Q: The target is acylphosphatase from Gamasina, with this sequence: MSRCFAKLWISALVVLSTTLWWNLDHLLDLDAMTLRACSFEVFGLVQGVFFRKYTQQEAVKLGVVGWIRNTARGTVEGEIQGPEDNYGDMKRWLETKGSPQSEIAKAIFSDERTIDKRDFESFDIRRTR

The starting design is a 63-residue minibinder: QNYYATLSKADQIKLFRRMSKIYAEKLAEKAASSSSSSSSEEDEEDLEQLRYNLKELRKLINQ

Predicted starting complex, target first:
Amino acid sequence: MSRCFAKLWISALVVLSTTLWWNLDHLLDLDAMTLRACSFEVFGLVQGVFFRKYTQQEAVKLGVVGWIRNTARGTVEGEIQGPEDNYGDMKRWLETKGSPQSEIAKAIFSDERTIDKRDFESFDIRRTR
Amino acid sequence: QNYYATLSKADQIKLFRRMSKIYAEKLAEKAASSSSSSSSEEDEEDLEQLRYNLKELRKLINQ
């Protein structure tokens, strides 16, 4: 019984190690992928509902950098930069999900471009100007 | 241009009701949290922004 369990655990560790190596290779490919950037503005019930906090959390999850702030006109605005797939996921989140208590009417993306390196080291919440 | 001002009167009232409910809930959570050390500066900033936006909406609705 113990020898059969030991072989099953060794086989599981090999599968887990192989899976981790595949995930690591994928992450390294993401670092080599095309970086995209845009500015955004989100309209709706988006101020006073922790929208900036949840946006930062999602950006960290996706490896997206940039910034977000509340505007005087009742919207949120900012910039996002990241690998193309994660950038796309972040745009979809800003268009459709947002924070739990938010209600997104629309999101506008502008100045969409390919960049050769990130301009920010993190995703920061900025104060209203 | 202020986003709230671009909405119809009906949509302004709907938004005001929704924001008022959220604001009341957050005040109740703050009052129930007697330690108050759990709030961040960003959380307080969001609460103040919600109050300000409610005032702006009320002005628009009452025009």

Where do they meet?

A: All structures and binding outcomes here are computed, not measured. The site centers on the target's strand residues F43 to L45, the loop from Q47 to F50, and helix residues R52 and K53. The binder's opening loop lies against target F43, G44, R73 and G74. Its first helix covers target L45 and reaches Q101 and E103, while its second follows the loop and presents acidic side chains to target R52, K53 and R127. This design is our first reference, the best so far against which each mutant is judged.

Q: What happens with Y to L at position 4 and D to Y at position 46?

A: Predicted binding is greatly reduced, and the mutant has no reliable placement. In the reference, binder Y4 rests on target G74, while binder D46 hydrogen-bonds to the target's F50 backbone and forms a salt bridge with R52. A bulky, neutral ring probably suits that polar spot poorly, though either edit could be responsible.

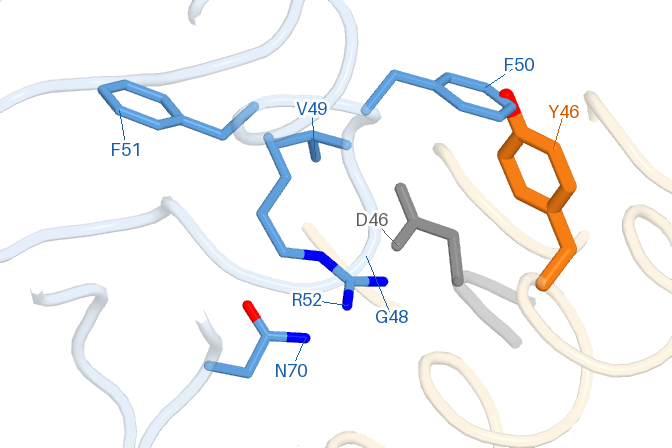
D to Y at position 46, overlaid on the reference pose near target F50 and R52, with the old side chain gray, the new one orange and target residues blue. In every panel, a dashed line is a polar contact in that particular model; the description keeps to bonds found in a majority of the models.

Q: And E to Q at position 42 with D to Y at position 43?

A: The calculation strongly disfavors the pair. Binder E42 only grazes target R52 and I125, but binder D43 lies against target F50 and pairs with K53. Removing acids beside this basic patch may hurt, although the mutant's pose is too uncertain to tell.

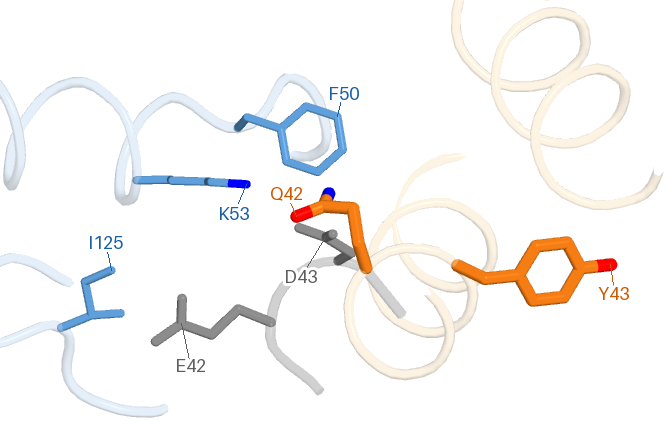
E to Q at position 42 and D to Y at position 43, overlaid on the reference pose near target F50, K53 and I125.

Q: What about M to G at position 19 and L to N at position 50?

A: This mutant underperforms badly in silico. Binder N50 keeps the contact with target G48 and adds a hydrogen bond to its backbone, but G19 gives up methionine's packing on target L45. Binder I22 also loses target V49, and binder K26 its bond to target Q101. Glycine, lacking a side chain, may loosen the first helix.

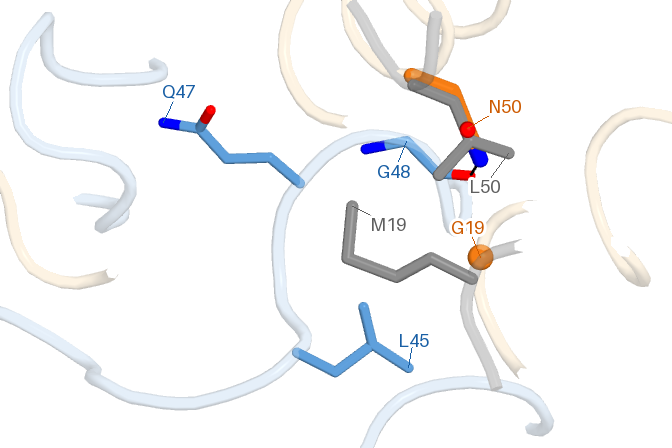
M to G at position 19 and L to N at position 50, with target L45, Q47 and G48.

Q: How do Q to Y at position 1 and D to F at position 46 fare?

A: They are computed to be highly unfavorable, leaving no dependable pose. Binder Q1 merely brushes target R73, so suspicion falls on position 46, where phenylalanine can supply neither aspartate's hydrogen bond nor its charge.

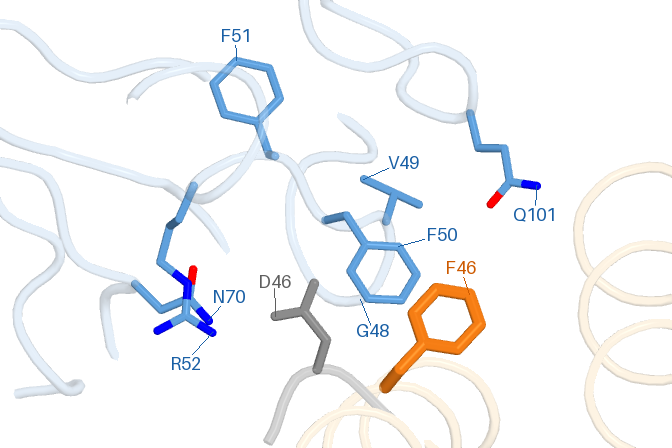
D to F at position 46, with target G48 to R52.

Q: Next is R to M at position 18 with L to H at position 50.

A: Predicted binding drops sharply, and the new contacts cannot be trusted. Binder R18 normally lies on target L45 and forms a salt bridge with E103, which methionine cannot do. Binder L50 sits against target G48, where a polar ring may fit less well.

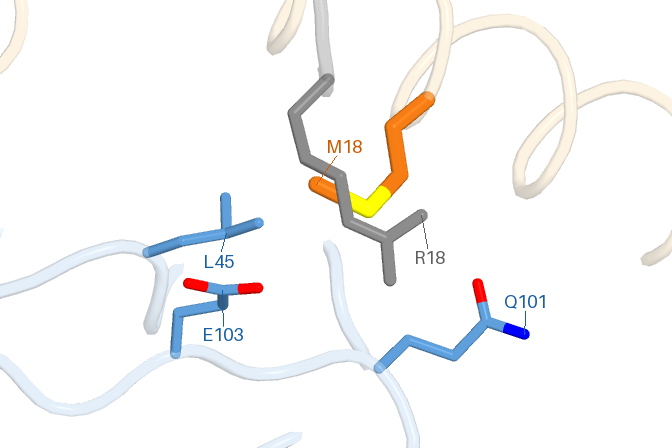
R to M at position 18, with target L45, Q101 and E103.

Q: What of Y to Q at position 3 and I to H at position 22?

A: They are heavily disfavored by the calculation, which finds no convincing pose. Binder Y3 covers target F43 and G44, and binder I22 meets target V49 and Q101. Both edits reduce nonpolar surface, plausibly weakening that packing.

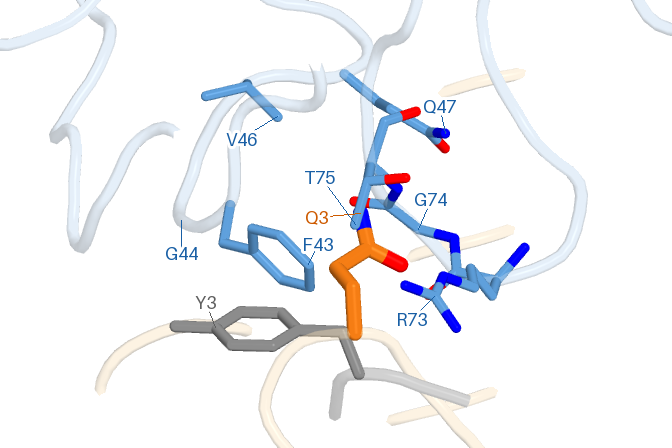
Y to Q at position 3, overlaid on the reference pose near target F43, G44 and R73.

Q: And E to D at position 25 with E to A at position 42?

A: Predicted binding is much reduced. The shorter binder D25 loses the hydrogen bond to target Q101, although binder A42 bonds to target R52 through its own backbone. The binder shifts, and its opening loop trades contacts with target F43, R73 and G74 for L45. Reach may matter at position 25.

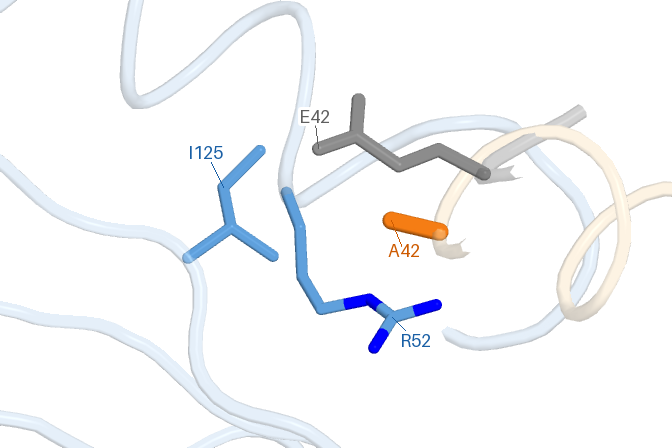
E to A at position 42, with target R52 and I125.

Q: What follows from N to S at position 2 and D to L at position 43?

A: The mutant underperforms by a wide margin in silico. Binder N2 hardly contacts target A72 and R73, while leucine cannot keep binder D43's salt bridge to target K53. With no reliable pose, the cause stays open.

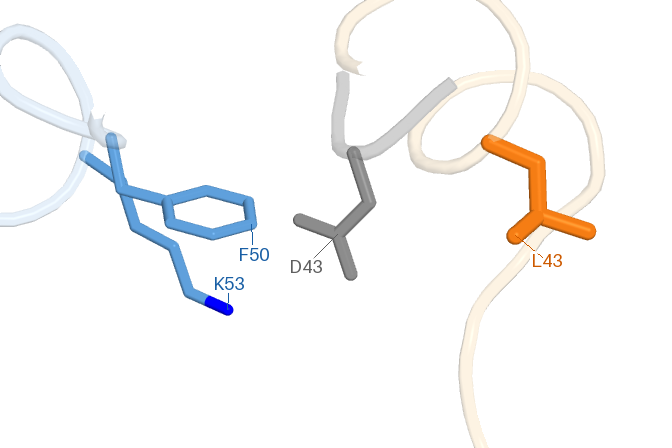
D to L at position 43, overlaid on the reference pose near target F50 and K53.

Q: How about L to Y at position 15 and E to Q at position 42?

A: That pair is computed to be very unfavorable, and its placement is uncertain. Binder L15 rests on target L45, where tyrosine may be too large. Glutamine also removes a charge near target R52, and the effects cannot be separated.

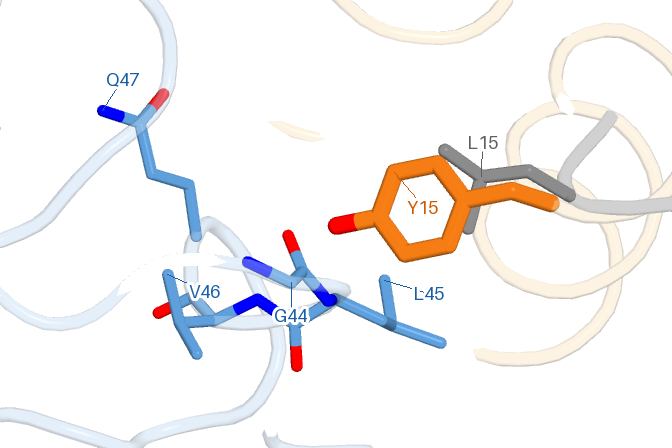
L to Y at position 15, overlaid on the reference pose near target G44 to Q47.

Q: What about E to M at position 42 and D to E at position 46?

A: Predicted binding is improved, and this mutant becomes the reference. Binder M42 packs against target R52 and I125, which glutamate only grazed. Binder E46 keeps the salt bridge to target R52 and now hydrogen-bonds to the backbone of G48 and V49 as well as F50. Its extra methylene probably seats the carboxylate better in the loop, though either edit may contribute. The gain comes despite binder D43 losing its bridge to target K53.

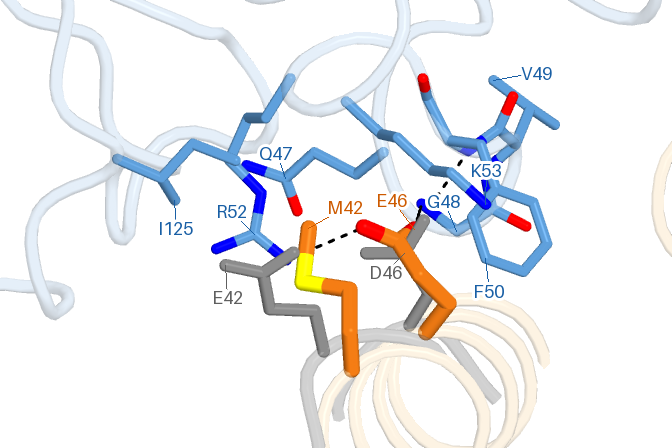
E to M at position 42 and D to E at position 46, with target G48 to F50, R52 and I125.

Q: From there, what do D to L at position 43 and E to V at position 46 do?

A: The calculation strongly disfavors them. Binder V46 just skims target G48, without the backbone bonds or salt bridge, and binder L43 has no lasting contact where aspartate met target F50. The pose shifts and the opening loop rearranges, suggesting a lost anchor.

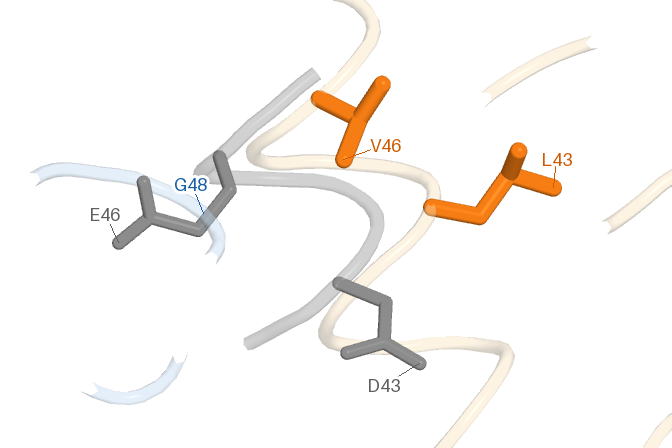
D to L at position 43 and E to V at position 46 near target G48, with the old binder overlaid on the new pose.

Q: And Y to F at position 3 with E to D at position 46?

A: Predicted binding is greatly reduced. Binder F3 keeps tyrosine's contacts, while binder D46 keeps most of glutamate's but loses the bond to target G48's backbone. Binder E41 and D43 even gain salt bridges to target R127 and K53, respectively. The shorter acid or the missing hydroxyl may matter, but the contacts do not explain so large a drop.

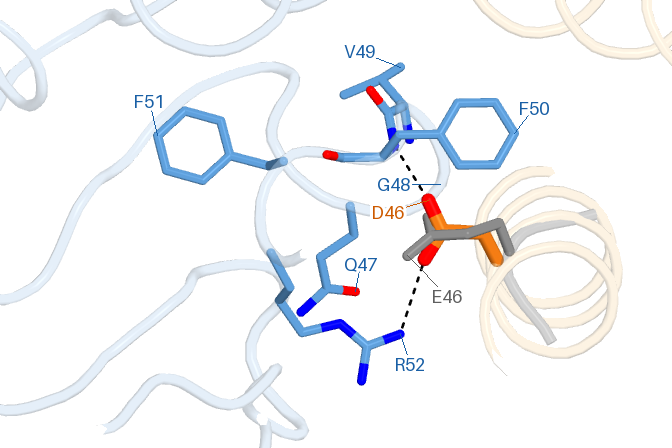
E to D at position 46, with target Q47 to R52.

Q: What happens with M to Q at position 19 and K to T at position 26?

A: This mutant markedly underperforms in silico. Binder Q19 still touches target L45, and binder T26 still touches target F50, but neither position 25 nor 26 now hydrogen-bonds to target Q101. Packing on target G74 and V49 also goes. Threonine is probably too short to do both of lysine's jobs.

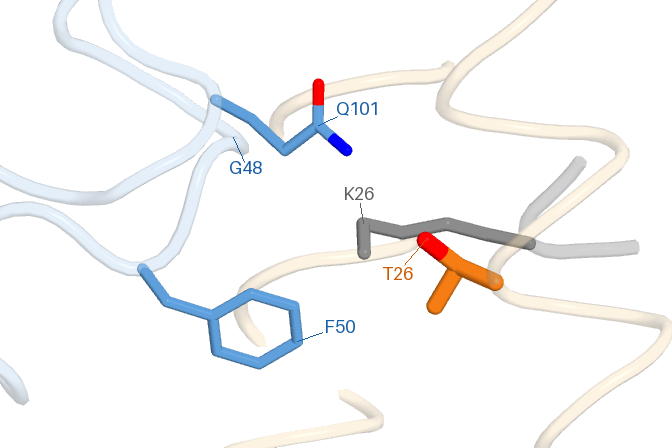
K to T at position 26, with target G48, F50 and Q101.

Q: How do M to D at position 42 and D to L at position 43 fare?

A: They are favored by the calculation, and both carry forward into a new reference. Binder D42 gives up packing on target R52 and I125 and only brushes F50 and K53. Binder L43 takes over the contact with target F50. Elsewhere, binder I22 gains target L45, and binder Q49 bonds to target N70. Leucine plausibly suits the aromatic ring while the neighboring aspartate preserves local charge. The same leucine appears in two disfavored mutants, so any benefit seems to depend on context.

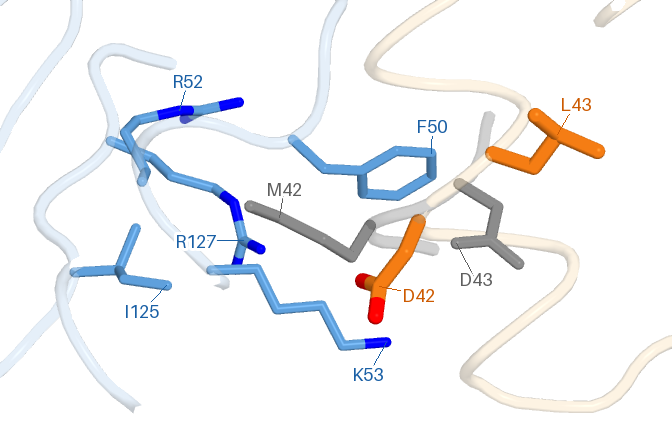
M to D at position 42 and D to L at position 43, with target F50, R52, K53 and I125.

Q: What about A to E at position 24 and Q to D at position 49?

A: Predicted binding is essentially unchanged, so the reference stays. Position 24 makes no stable contact either way. Binder D49 keeps the bond to target N70 and exchanges Q47 for a salt bridge with R52. Binder D42 and E46 gain polar contacts, while binder R18 leaves target L45. Gains and losses may cancel.

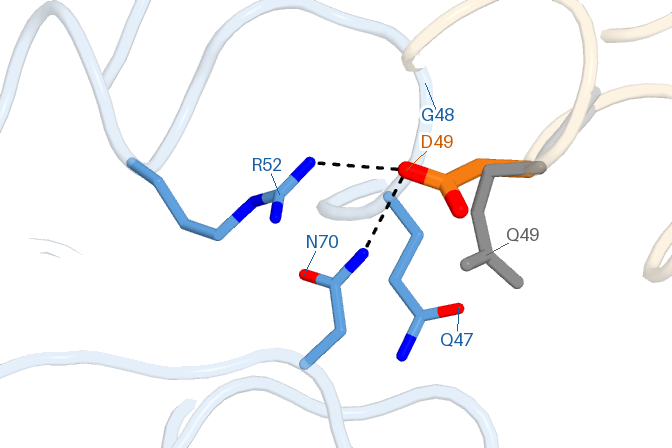
Q to D at position 49, with target Q47, R52 and N70.

Q: And K to Y at position 26 with Q to D at position 49?

A: The pair is computed to be about neutral and is not kept. Binder D49 makes the same exchange. Binder Y26 stays against target F50 without lysine's bond to Q101, but binder R18 picks up a bond to that residue, perhaps compensating.

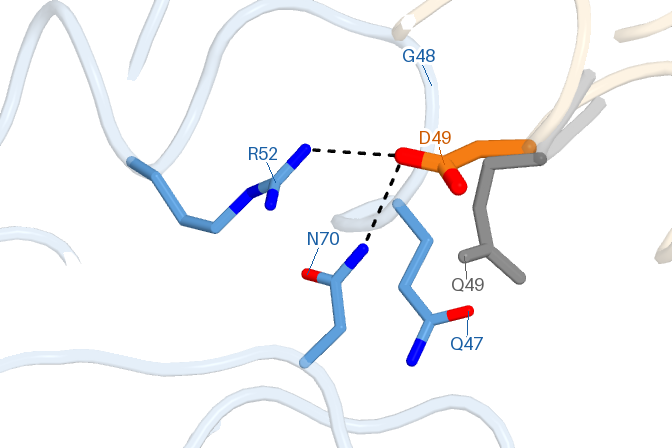
Q to D at position 49, beside target Q47, G48, R52 and N70.

Q: What comes of Y to Q at position 4 and R to K at position 18?

A: Predicted binding falls steeply, with no trustworthy pose. Glutamine removes the binder ring that rests on target G74. Lysine keeps the charge but may not reproduce arginine's contacts with target L45 and E103. Either could be responsible.

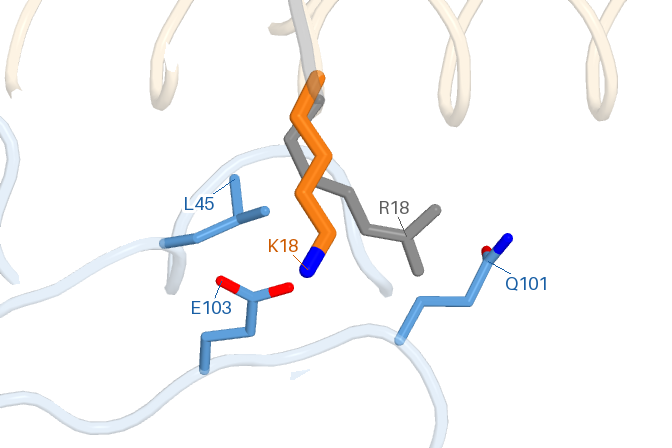
R to K at position 18, overlaid on the reference pose near target L45, Q101 and E103.

Q: How about K to Y at position 26 and S to E at position 39?

A: The calculation strongly disfavors this mutant and cannot place it reliably. Tyrosine replaces the binder lysine that meets target F50 and Q101, but that edit is tolerated alongside binder D49, and binder S39 has no stable target contact. The contacts leave this result unexplained.

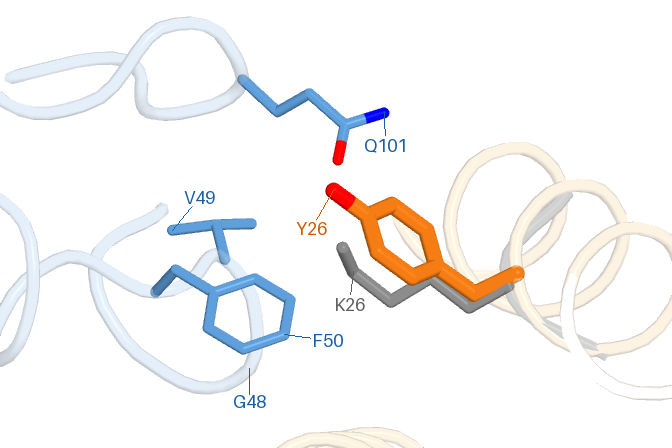
K to Y at position 26, overlaid on the reference pose near target F50 and Q101.

Q: Which design comes out best overall?

A: The one with E to D at position 42, D to L at position 43 and D to E at position 46. It far outperforms the start in silico, and its interface is predicted with confidence.

Its sequence is: QNYYATLSKADQIKLFRRMSKIYAEKLAEKAASSSSSSSSEDLEEELEQLRYNLKELRKLINQ

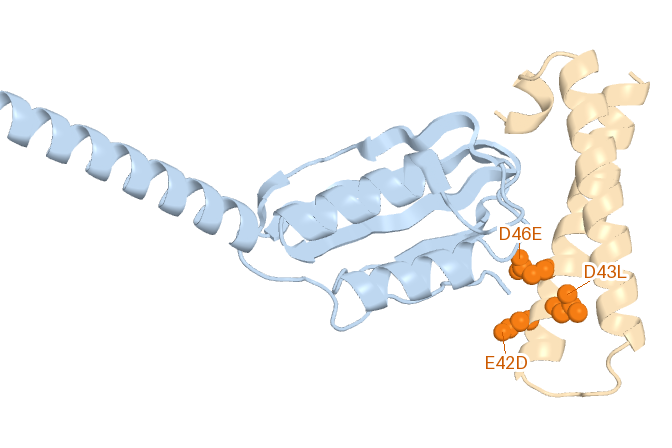
The final complex, with the target pale blue, the binder pale orange and side chains that differ from the start as orange spheres.

Q: So what does this target want from a binder?

A: The predictions favor an acid at binder position 46, preferably glutamate, to engage the target's V49 and F50 backbone and R52. Nearby, they favor binder L43 against target F50 when accompanied by binder D42 and E46. Binder E45 pairs with target R52 and R127, the binder's Q49 and N53 amides bond to target Q47, and binder L50 covers target G48.

Along the first helix, the favored design keeps nonpolar L15, M19 and I22 around target L45. Long, charged side chains reach further: binder R18 to target E103, and binder E25 and K26 to target Q101. The binder's aromatic Y3 and Y4 cover target F43, G44 and G74.

The predictions argue against aromatics or valine at position 46, glycine at 19, shorter side chains at 25 or 26, and replacing R18 or the opening tyrosines. Extra salt bridges do not guarantee a predicted gain. Since every mutant carries two edits, these preferences for single positions remain inferences.